# Fitting a minibinder to beta-hydroxyacyl-ACP dehydratase

The target is beta-hydroxyacyl-ACP dehydratase from Chromobacteriaceae. The site considered here takes in strands, helices and loops, with a mixture of nonpolar and charged side chains.

Target sequence: MAARQFSGEELAALLPHAGDAFFLSDAEVDGWKASGGASWRADHPHLRGHFPGEPIVPGVYLLEAAAQLAGVAIRCGAEDWTPETLGVLAGVRKSYFHRFVRPDERVDYALEVKPTPGSAMYAVSGLGEVGGDKVLTVELTIAGVRR

Starting binder, 78 residues long: GKRTLKLLGVKAKIEQKGNEAHVEAEFDFEDEDDGKKLKFKVYMDLYDEEDNPELLALSAAYDVKLFIFLLLNFFFLS

Predicted complex (target, then binder):
């Protein structure tokens, strides 16, 4: 199966996020593997006060961008998700933030999603890199819930 | 619409040694839709290659606070 690529506008249509809460600039999905990018500008509202004179992207935002990318892959691959189904972060098993990420640095994510047969649960593992340097190693669990 | 959670409590342990910080946090929530109690555990390791221990400590503490926001509002919102 050929890889699928998504622009920011296509991603906004796939995910319920809006405005400054949506971190991905692009994504590519190939089966249960996904890659994509995220970056945060210095004037991003969520970076104000974090920290004065030393702007740093919060580690939790790095995790959320990974979860958003996993959500794209799951919407492409899950047979039982409907437009009413939302992915929620159900757990963080491991997070290693190997160094700070600063504004305007692009984090390149590479993730793999493992569905749990017979359930709405998905194990996610992967890494994020800035310029080839590892900045995040992550293991997440995502659950599908209906509204 | 949105699932909402009420924060009942937070237990956090932040251990810092040099340019590394280890965070263990446990968040107790109540689901406002059905009253069910939920417990969420997080393990994070932060590394600051710039050797700025004050910034590392602030970042670790702020991440714990941001998990509260994330979990209270999460439907892929942040």
């Amino acid at each position: 199966m050929a890889a699928r690529q998504f622009s920011g506008e296509e991603l906004a249509a796939l995910l319920p996020h809006a405005g400054d809460a949506f971190f991905l600039s692009d994504a590519e999905v190939d089966g249960w593997k996904a890659s994509g990018g995220a970056s945060w500008r210095a004037d991003h509202p969520h970076l104000r006060g974090h920290f004065p004179g030393e702007p740093i992207v919060p580690g939790v935002y790095l995790l959320e961008a990974a979860a958003q990318l996993a959500g794209v892959a799951i919407r492409c691959g899950a047979e039982d998700w409907t437009p009413e189904t939302l992915g929620v972060l159900a757990g963080v098993r491991k997070s290693y933030f190997h160094r700070f990420v600063r504004p305007d640095e692009r984090v390149d994510y590479a993730l793999e999603v493992k569905p749990t047969p017979g359930s709405a649960m998905y194990a996610v593992s992967g890494l994020g890199e800035v310029g080839g340097d590892k900045v995040l190693t992550v293991e997440l669990t995502i659950a599908g819930v209906r509204r | 619409g949105k699932r909402t959670l009420k924060l009942l409590g937070v237990k956090a342990k932040i251990e810092q040694k040099g340019n590394e910080a280890h965070v263990e946090a446990e968040f107790d929530f109540e689901d406002e839709d059905d009253g069910k109690k939920l417990k969420f555990k997080v393990y994070m390791d932060l590394y600051d290659e710039e050797d700025n221990p004050e910034l590392l400590a602030l970042s670790a503490a702020y991440d714990v606070k941001l998990f509260i926001f994330l979990l209270l509002n999460f439907f892929f919102l942040s």

Nothing here has been measured at the bench: all structures and outcomes are computed. Each variant changes the binder's working design, meaning the best so far.

## The binder's loops and third strand

Q: The starting design has no reliable placement on the target, so its contacts are unknown. What does changing loop aspartate 48 to phenylalanine do?

A: The modelled interface stays about the same, and the placement remains uncertain. The change is not kept.

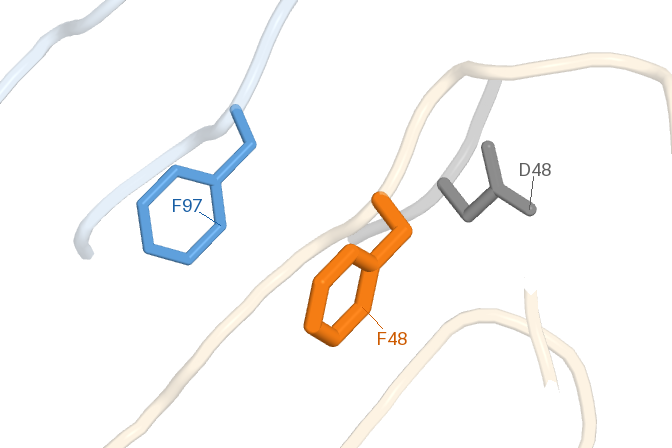
Aspartate 48 to phenylalanine near target Phe97, with the old binder overlaid on the new pose, the old side chain gray, the new orange and the target blue. Here and below, any dashes link polar atoms that lie close in one sampled model; the text follows the consensus of the predictions, so the two can differ.

Q: What about leucine 77 to phenylalanine, in the tail?

A: Again the modelled interface is essentially unchanged, with no dependable contacts to interpret. Leucine stays.

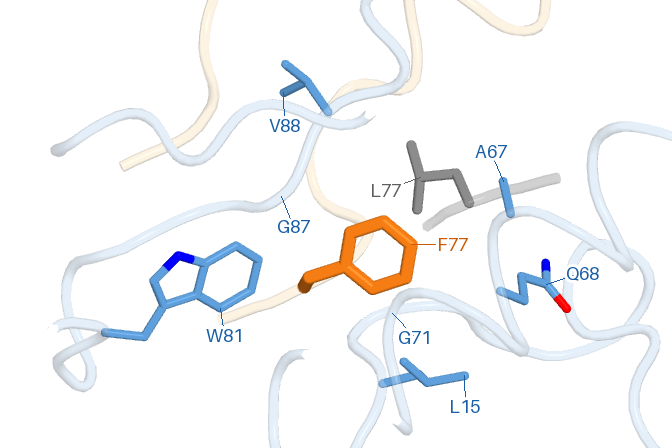
Leucine 77 to phenylalanine, overlaid near target Leu15, Ala67, Gln68 and Val88.

Q: What follows from pairing loop glutamate 50 to aspartate with helix phenylalanine 67 to valine?

A: The modelled interface holds level, still without a clear placement. Neither change is kept.

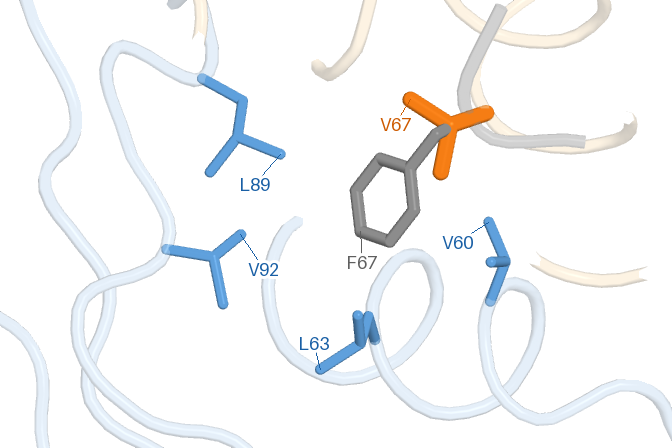
Phenylalanine 67 to valine, near target Val60, Leu63, Leu89 and Val92.

Q: In the third strand, how does tyrosine 43 to aspartate fare?

A: The modelled interface improves greatly, and this becomes the working design. The binder now has a defined position, with its Asp43 making backbone hydrogen bonds to target Val92, Lys94 and Ser95 and resting against Arg93 and Lys94. Tyrosine has the same backbone groups, so the gain may come from a small acidic side chain suiting those basic neighbours.

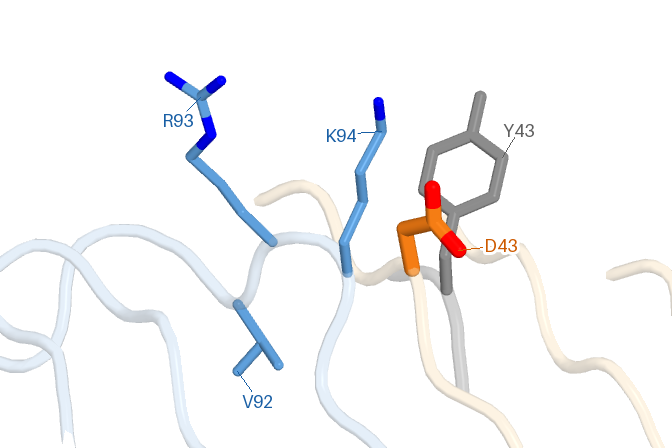
Tyrosine 43 to aspartate, beside target Val92, Arg93 and Lys94.

Q: Binder Tyr47 lies against target Tyr96 and His98 and pairs backbones with Phe97. What about tyrosine 47 to glutamate?

A: The modelled interface is about as good, so tyrosine remains. Glutamate keeps those contacts and hydrogen-bonds to target Tyr96. Binder Glu20 and Leu56 lose their packing against target Tyr96 and Phe100 respectively, perhaps offsetting the gain.

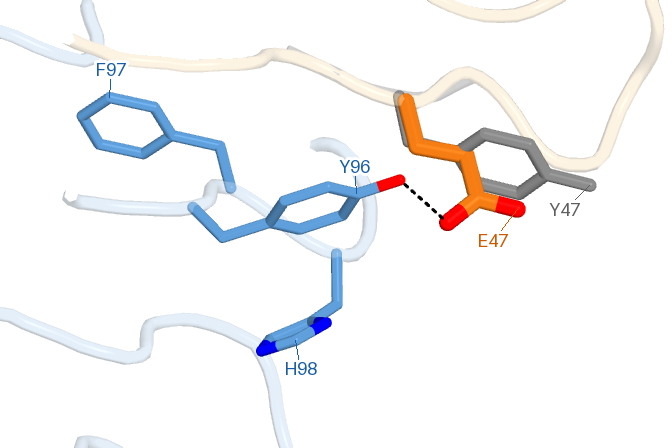
Tyrosine 47 to glutamate, beside target Tyr96, Phe97 and His98.

## The binder's helix

Q: Binder Leu55 nestles among target Phe51, Glu54, Ile56 and Phe100. What comes of changing leucine 55 to serine?

A: The modelled interface deteriorates sharply, and the variant is dropped. No reliable placement remains, probably because a small polar side chain cannot fill this largely nonpolar patch.

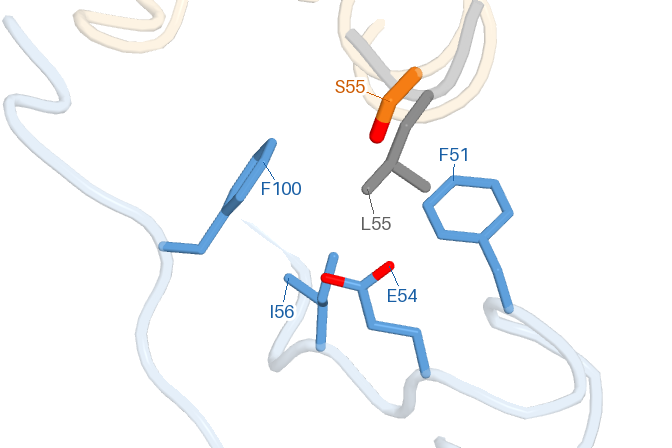
Leucine 55 to serine, among target Phe51, Glu54, Ile56 and Phe100.

Q: Binder Leu70 touches target Val60. How does leucine 70 to phenylalanine compare?

A: It makes little difference to the modelled interface, and leucine stays. The ring reaches target Tyr61 and Glu64 as well as Val60, but touching more residues need not mean fitting better.

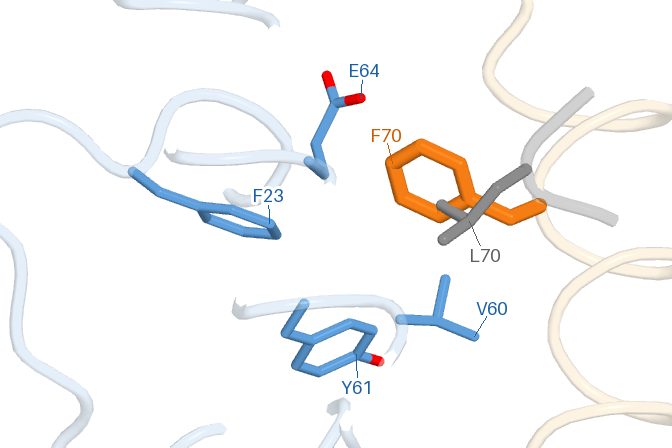
Leucine 70 to phenylalanine, near target Phe23, Val60, Tyr61 and Glu64.

## Around target Phe97

Q: Binder Asp48 rests against target Phe100. What happens with aspartate 48 to tyrosine?

A: The modelled interface deteriorates, so aspartate stays. Tyrosine meets target Phe97 instead, and the binder shifts: its Asp45 replaces its Lys41 in bonding to the backbone of target Val92. The bulky ring may favor a poorer strand alignment.

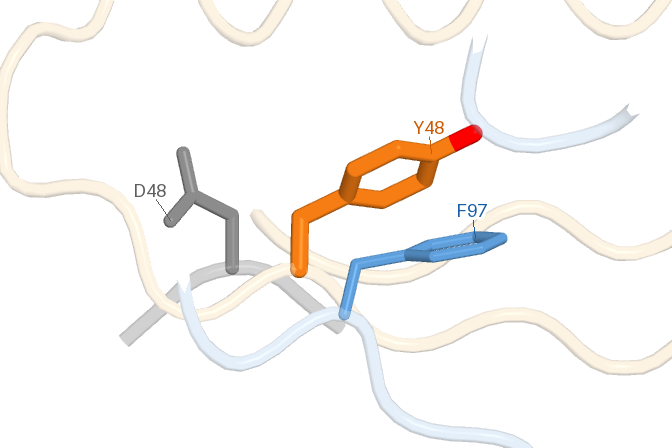
Aspartate 48 to tyrosine, overlaid near target Phe97.

Q: Binder Leu46 leans on target Phe97. What does leucine 46 to lysine do?

A: The variant is discarded because the modelled interface deteriorates severely. Its placement becomes uncertain, plausibly because a charge is costly to bury where leucine covered an aromatic ring.

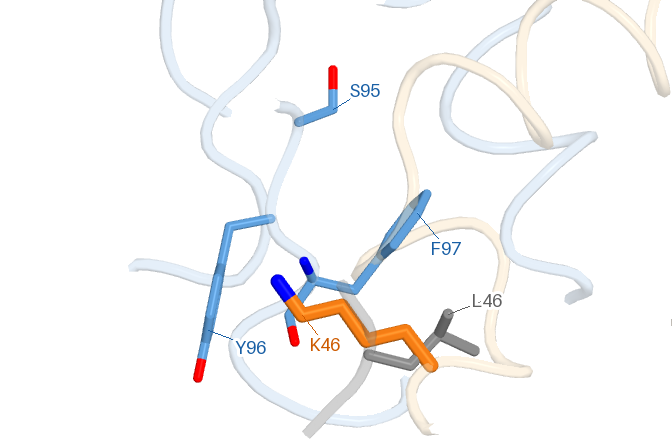
Leucine 46 to lysine, overlaid near target Ser95, Tyr96 and Phe97.

Q: Binder Asp45 pairs backbones with target Ser95 and Phe97 and touches Tyr96. What about aspartate 45 to asparagine?

A: The modelled interface deteriorates greatly, leaving no dependable placement, and aspartate stays. Asparagine could make the same backbone bonds, so the contacts do not explain this. The lost charge may matter.

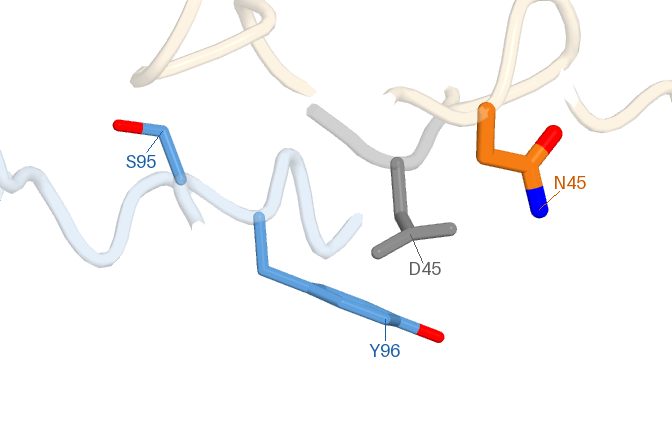
Aspartate 45 to asparagine, overlaid near target Ser95 and Tyr96.

## The binder's tail and the target's loops

Q: Binder Leu77 only grazes target Pro16. What is the effect of leucine 77 to valine?

A: The modelled interface holds steady, and the change is not kept. Valine finds no lasting contact, while binder Glu50 gains a salt bridge to target Arg102. The tail position seems to contribute little.

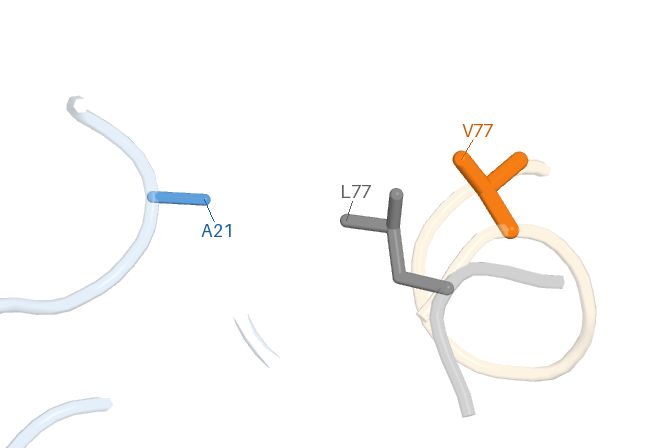
Leucine 77 to valine, near target Ala21.

Q: Binder Val42 touches target Val92, and binder Ser59 touches target Phe51 and Phe100. How do valine 42 to isoleucine and serine 59 to tyrosine fare together?

A: The modelled interface deteriorates steeply, and both are dropped. The binder has no clear position. Tyrosine might crowd the target's rings, but either change could be responsible.

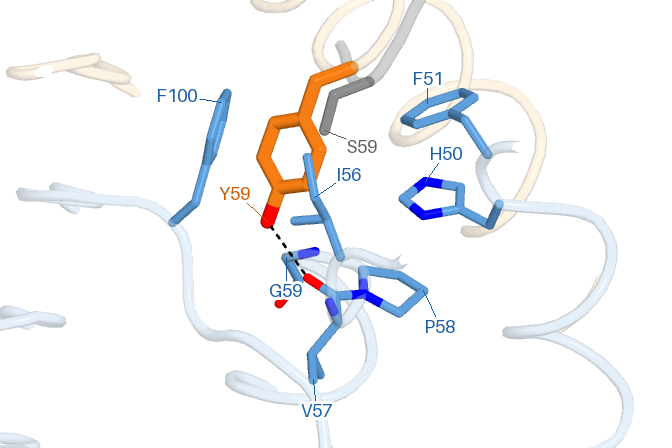
Serine 59 to tyrosine, near target His50, Phe51, Ile56 and Phe100.

Q: In the helix, binder Leu58 lies against target Phe51. What follows from leucine 58 to lysine?

A: The modelled interface improves, and Lys58 joins the working design. It still touches target Phe51, while binder Asp43 and Leu56 stop packing against target Lys94 and Phe100 respectively. The contacts offer no clear explanation, though lysine may cover the ring while leaving its charge in water.

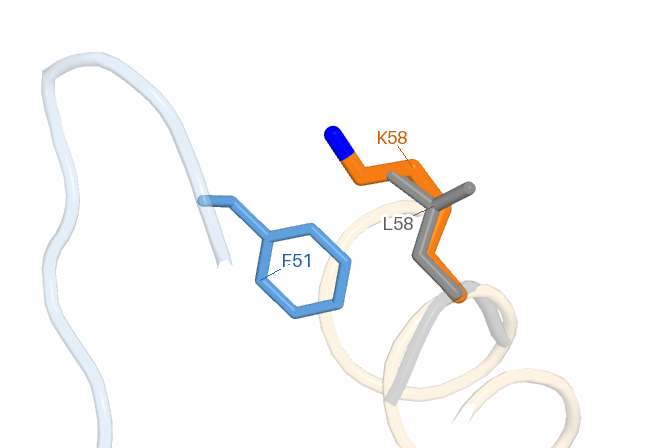
Leucine 58 to lysine, beside target Phe51.

Q: Binder Glu49, in a loop, just brushes target Arg99. What does glutamate 49 to lysine do?

A: On balance the modelled interface is unchanged, and glutamate stays. Lysine settles against target Arg99, and binder Phe76 reaches target Val88. Possibly cancelling these gains, binder Glu50 nears the like-charged target Glu54, and binder Ser59 leaves target Phe51.

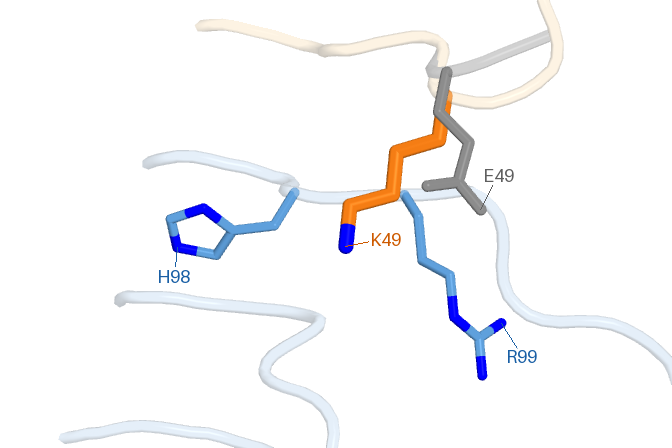
Glutamate 49 to lysine, beside target His98 and Arg99.

Q: Binder Tyr47 still contacts target Tyr96, Phe97 and His98, and binder Glu49 skims target Arg99. What if tyrosine 47 to glutamate accompanies glutamate 49 to lysine?

A: With both, the modelled interface improves, and the pair enters the working design. Binder Glu47 adds a hydrogen bond to target Tyr96, while binder Lys49 bonds to the backbone of target His98 and lies along Arg99. Binder Glu50 gains contact with target Phe100, and binder Ser59 loses target Phe51 and Phe100. Neither change helped singly, suggesting cooperation, although Glu47 alone was tried without Lys58.

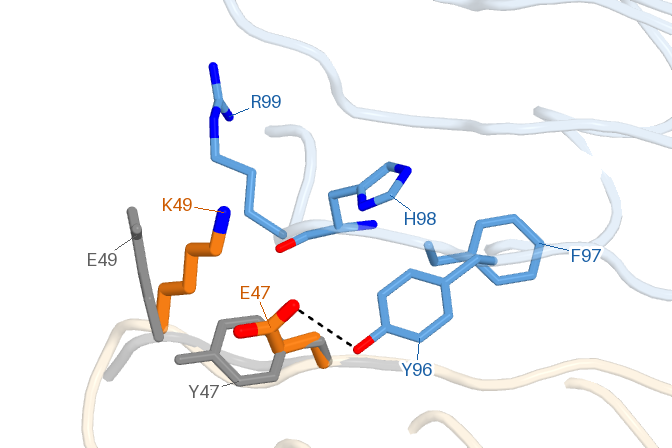
Tyrosine 47 to glutamate and glutamate 49 to lysine, along target Tyr96 through Arg99.

## The third strand and its following loop

Q: Binder Phe40 covers target Leu89, Ala90, Gly91 and Val92. How does phenylalanine 40 to tyrosine compare?

A: The modelled interface deteriorates, so phenylalanine stays. Tyrosine keeps the first three contacts but loses target Val92, although binder Asp43 regains target Lys94. A hydroxyl probably suits this nonpolar surface poorly.

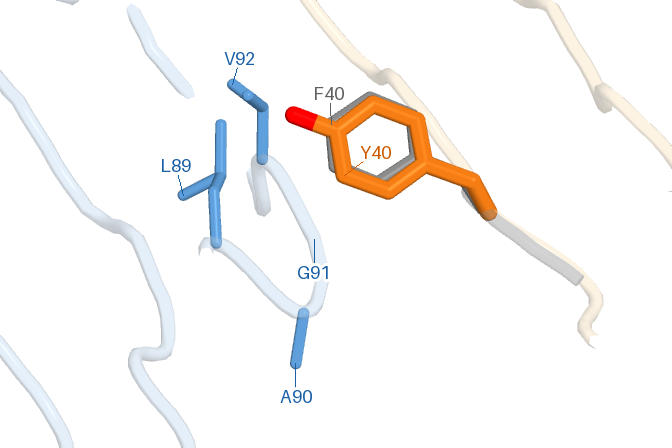
Phenylalanine 40 to tyrosine, against target Leu89 through Val92.

Q: Binder Phe40 covers that same stretch, and binder Phe67 meets target Val60, Leu63 and Val92. What about phenylalanine 40 to histidine with phenylalanine 67 to leucine?

A: Neither is kept, as the modelled interface deteriorates. Histidine bonds to the backbone of target Leu89 but covers only Leu89 and Ala90. The new leucine reaches only target Val60, which binder Leu70 no longer touches. Reduced nonpolar packing is a likely cause, though the two effects cannot be separated.

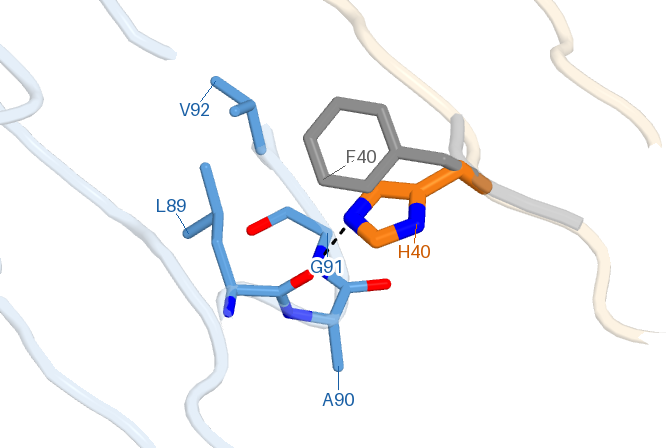
Phenylalanine 40 to histidine, near target Leu89 through Val92.

Q: Binder Asp48 still touches target Phe100. What comes of aspartate 48 to leucine?

A: The modelled interface deteriorates greatly, and aspartate stays. Leucine keeps that contact and binder Phe74 reaches target His46, but binder Glu20 and Glu47 lose their hydrogen bonds to target Tyr96, and Glu47 its packing there. Together with the tyrosine variant, this suggests that aspartate supports the local geometry once the binder has a defined position.

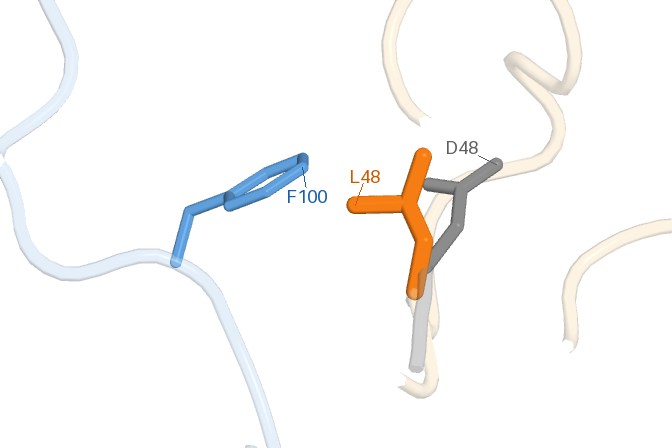
Aspartate 48 to leucine, beside target Phe100.

Q: Binder Met44 touches target Ser95 and Phe97, while binder Glu50 touches target Phe100 and forms a salt bridge with Arg102. How do methionine 44 to threonine and glutamate 50 to isoleucine fare?

A: The modelled interface deteriorates severely, and both are discarded. No trustworthy placement remains, which could reflect lost strand packing, the lost salt bridge or both.

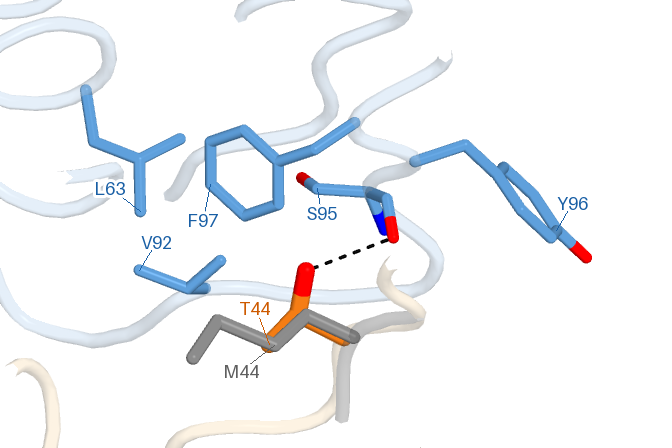
Methionine 44 to threonine, near target Leu63, Val92, Ser95 and Phe97.

## The whole interface

The best design carries tyrosine 43 to aspartate, tyrosine 47 to glutamate, glutamate 49 to lysine and leucine 58 to lysine. Its modelled interface is greatly improved over the start and is predicted with confidence.

Final sequence: GKRTLKLLGVKAKIEQKGNEAHVEAEFDFEDEDDGKKLKFKVDMDLEDKEDNPELLAKSAAYDVKLFIFLLLNFFFLS

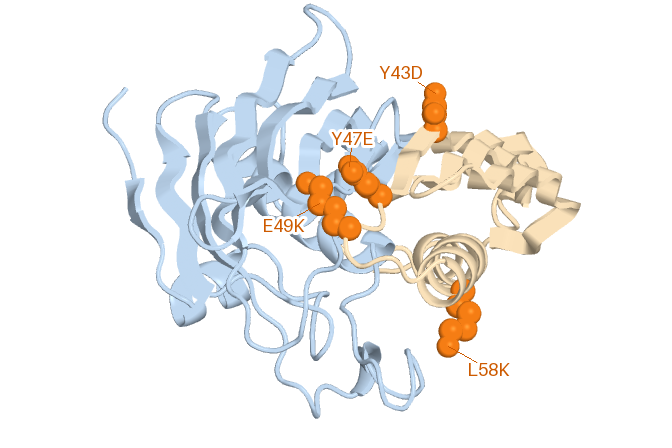
The final complex, with the target pale blue, the binder pale orange and side chains that differ from the start as orange spheres.

The predictions favor a binder strand whose positions 41, 43, 45 and 47 pair backbones with target Val92, Ser95 and Phe97. On the binder, they prefer aspartate at 43, 45 and 48, and Glu47 together with Lys49.

They also favor nonpolar cover: binder Phe40 over target Leu89 through Val92, binder Leu46 on target Phe97, and binder Leu55 among target Phe51, Ile56 and Phe100, with lysine nearby at binder position 58. Binder Val42, Met44, Glu50, Ser59 and Phe67 seem worth keeping, though they were changed only in pairs.

The predictions discourage polar replacements at binder positions 40, 46 and 55, removing the charge at 45, and bulky, uncharged side chains at 48. Extra bulk at 70 or 77 brings no predicted benefit.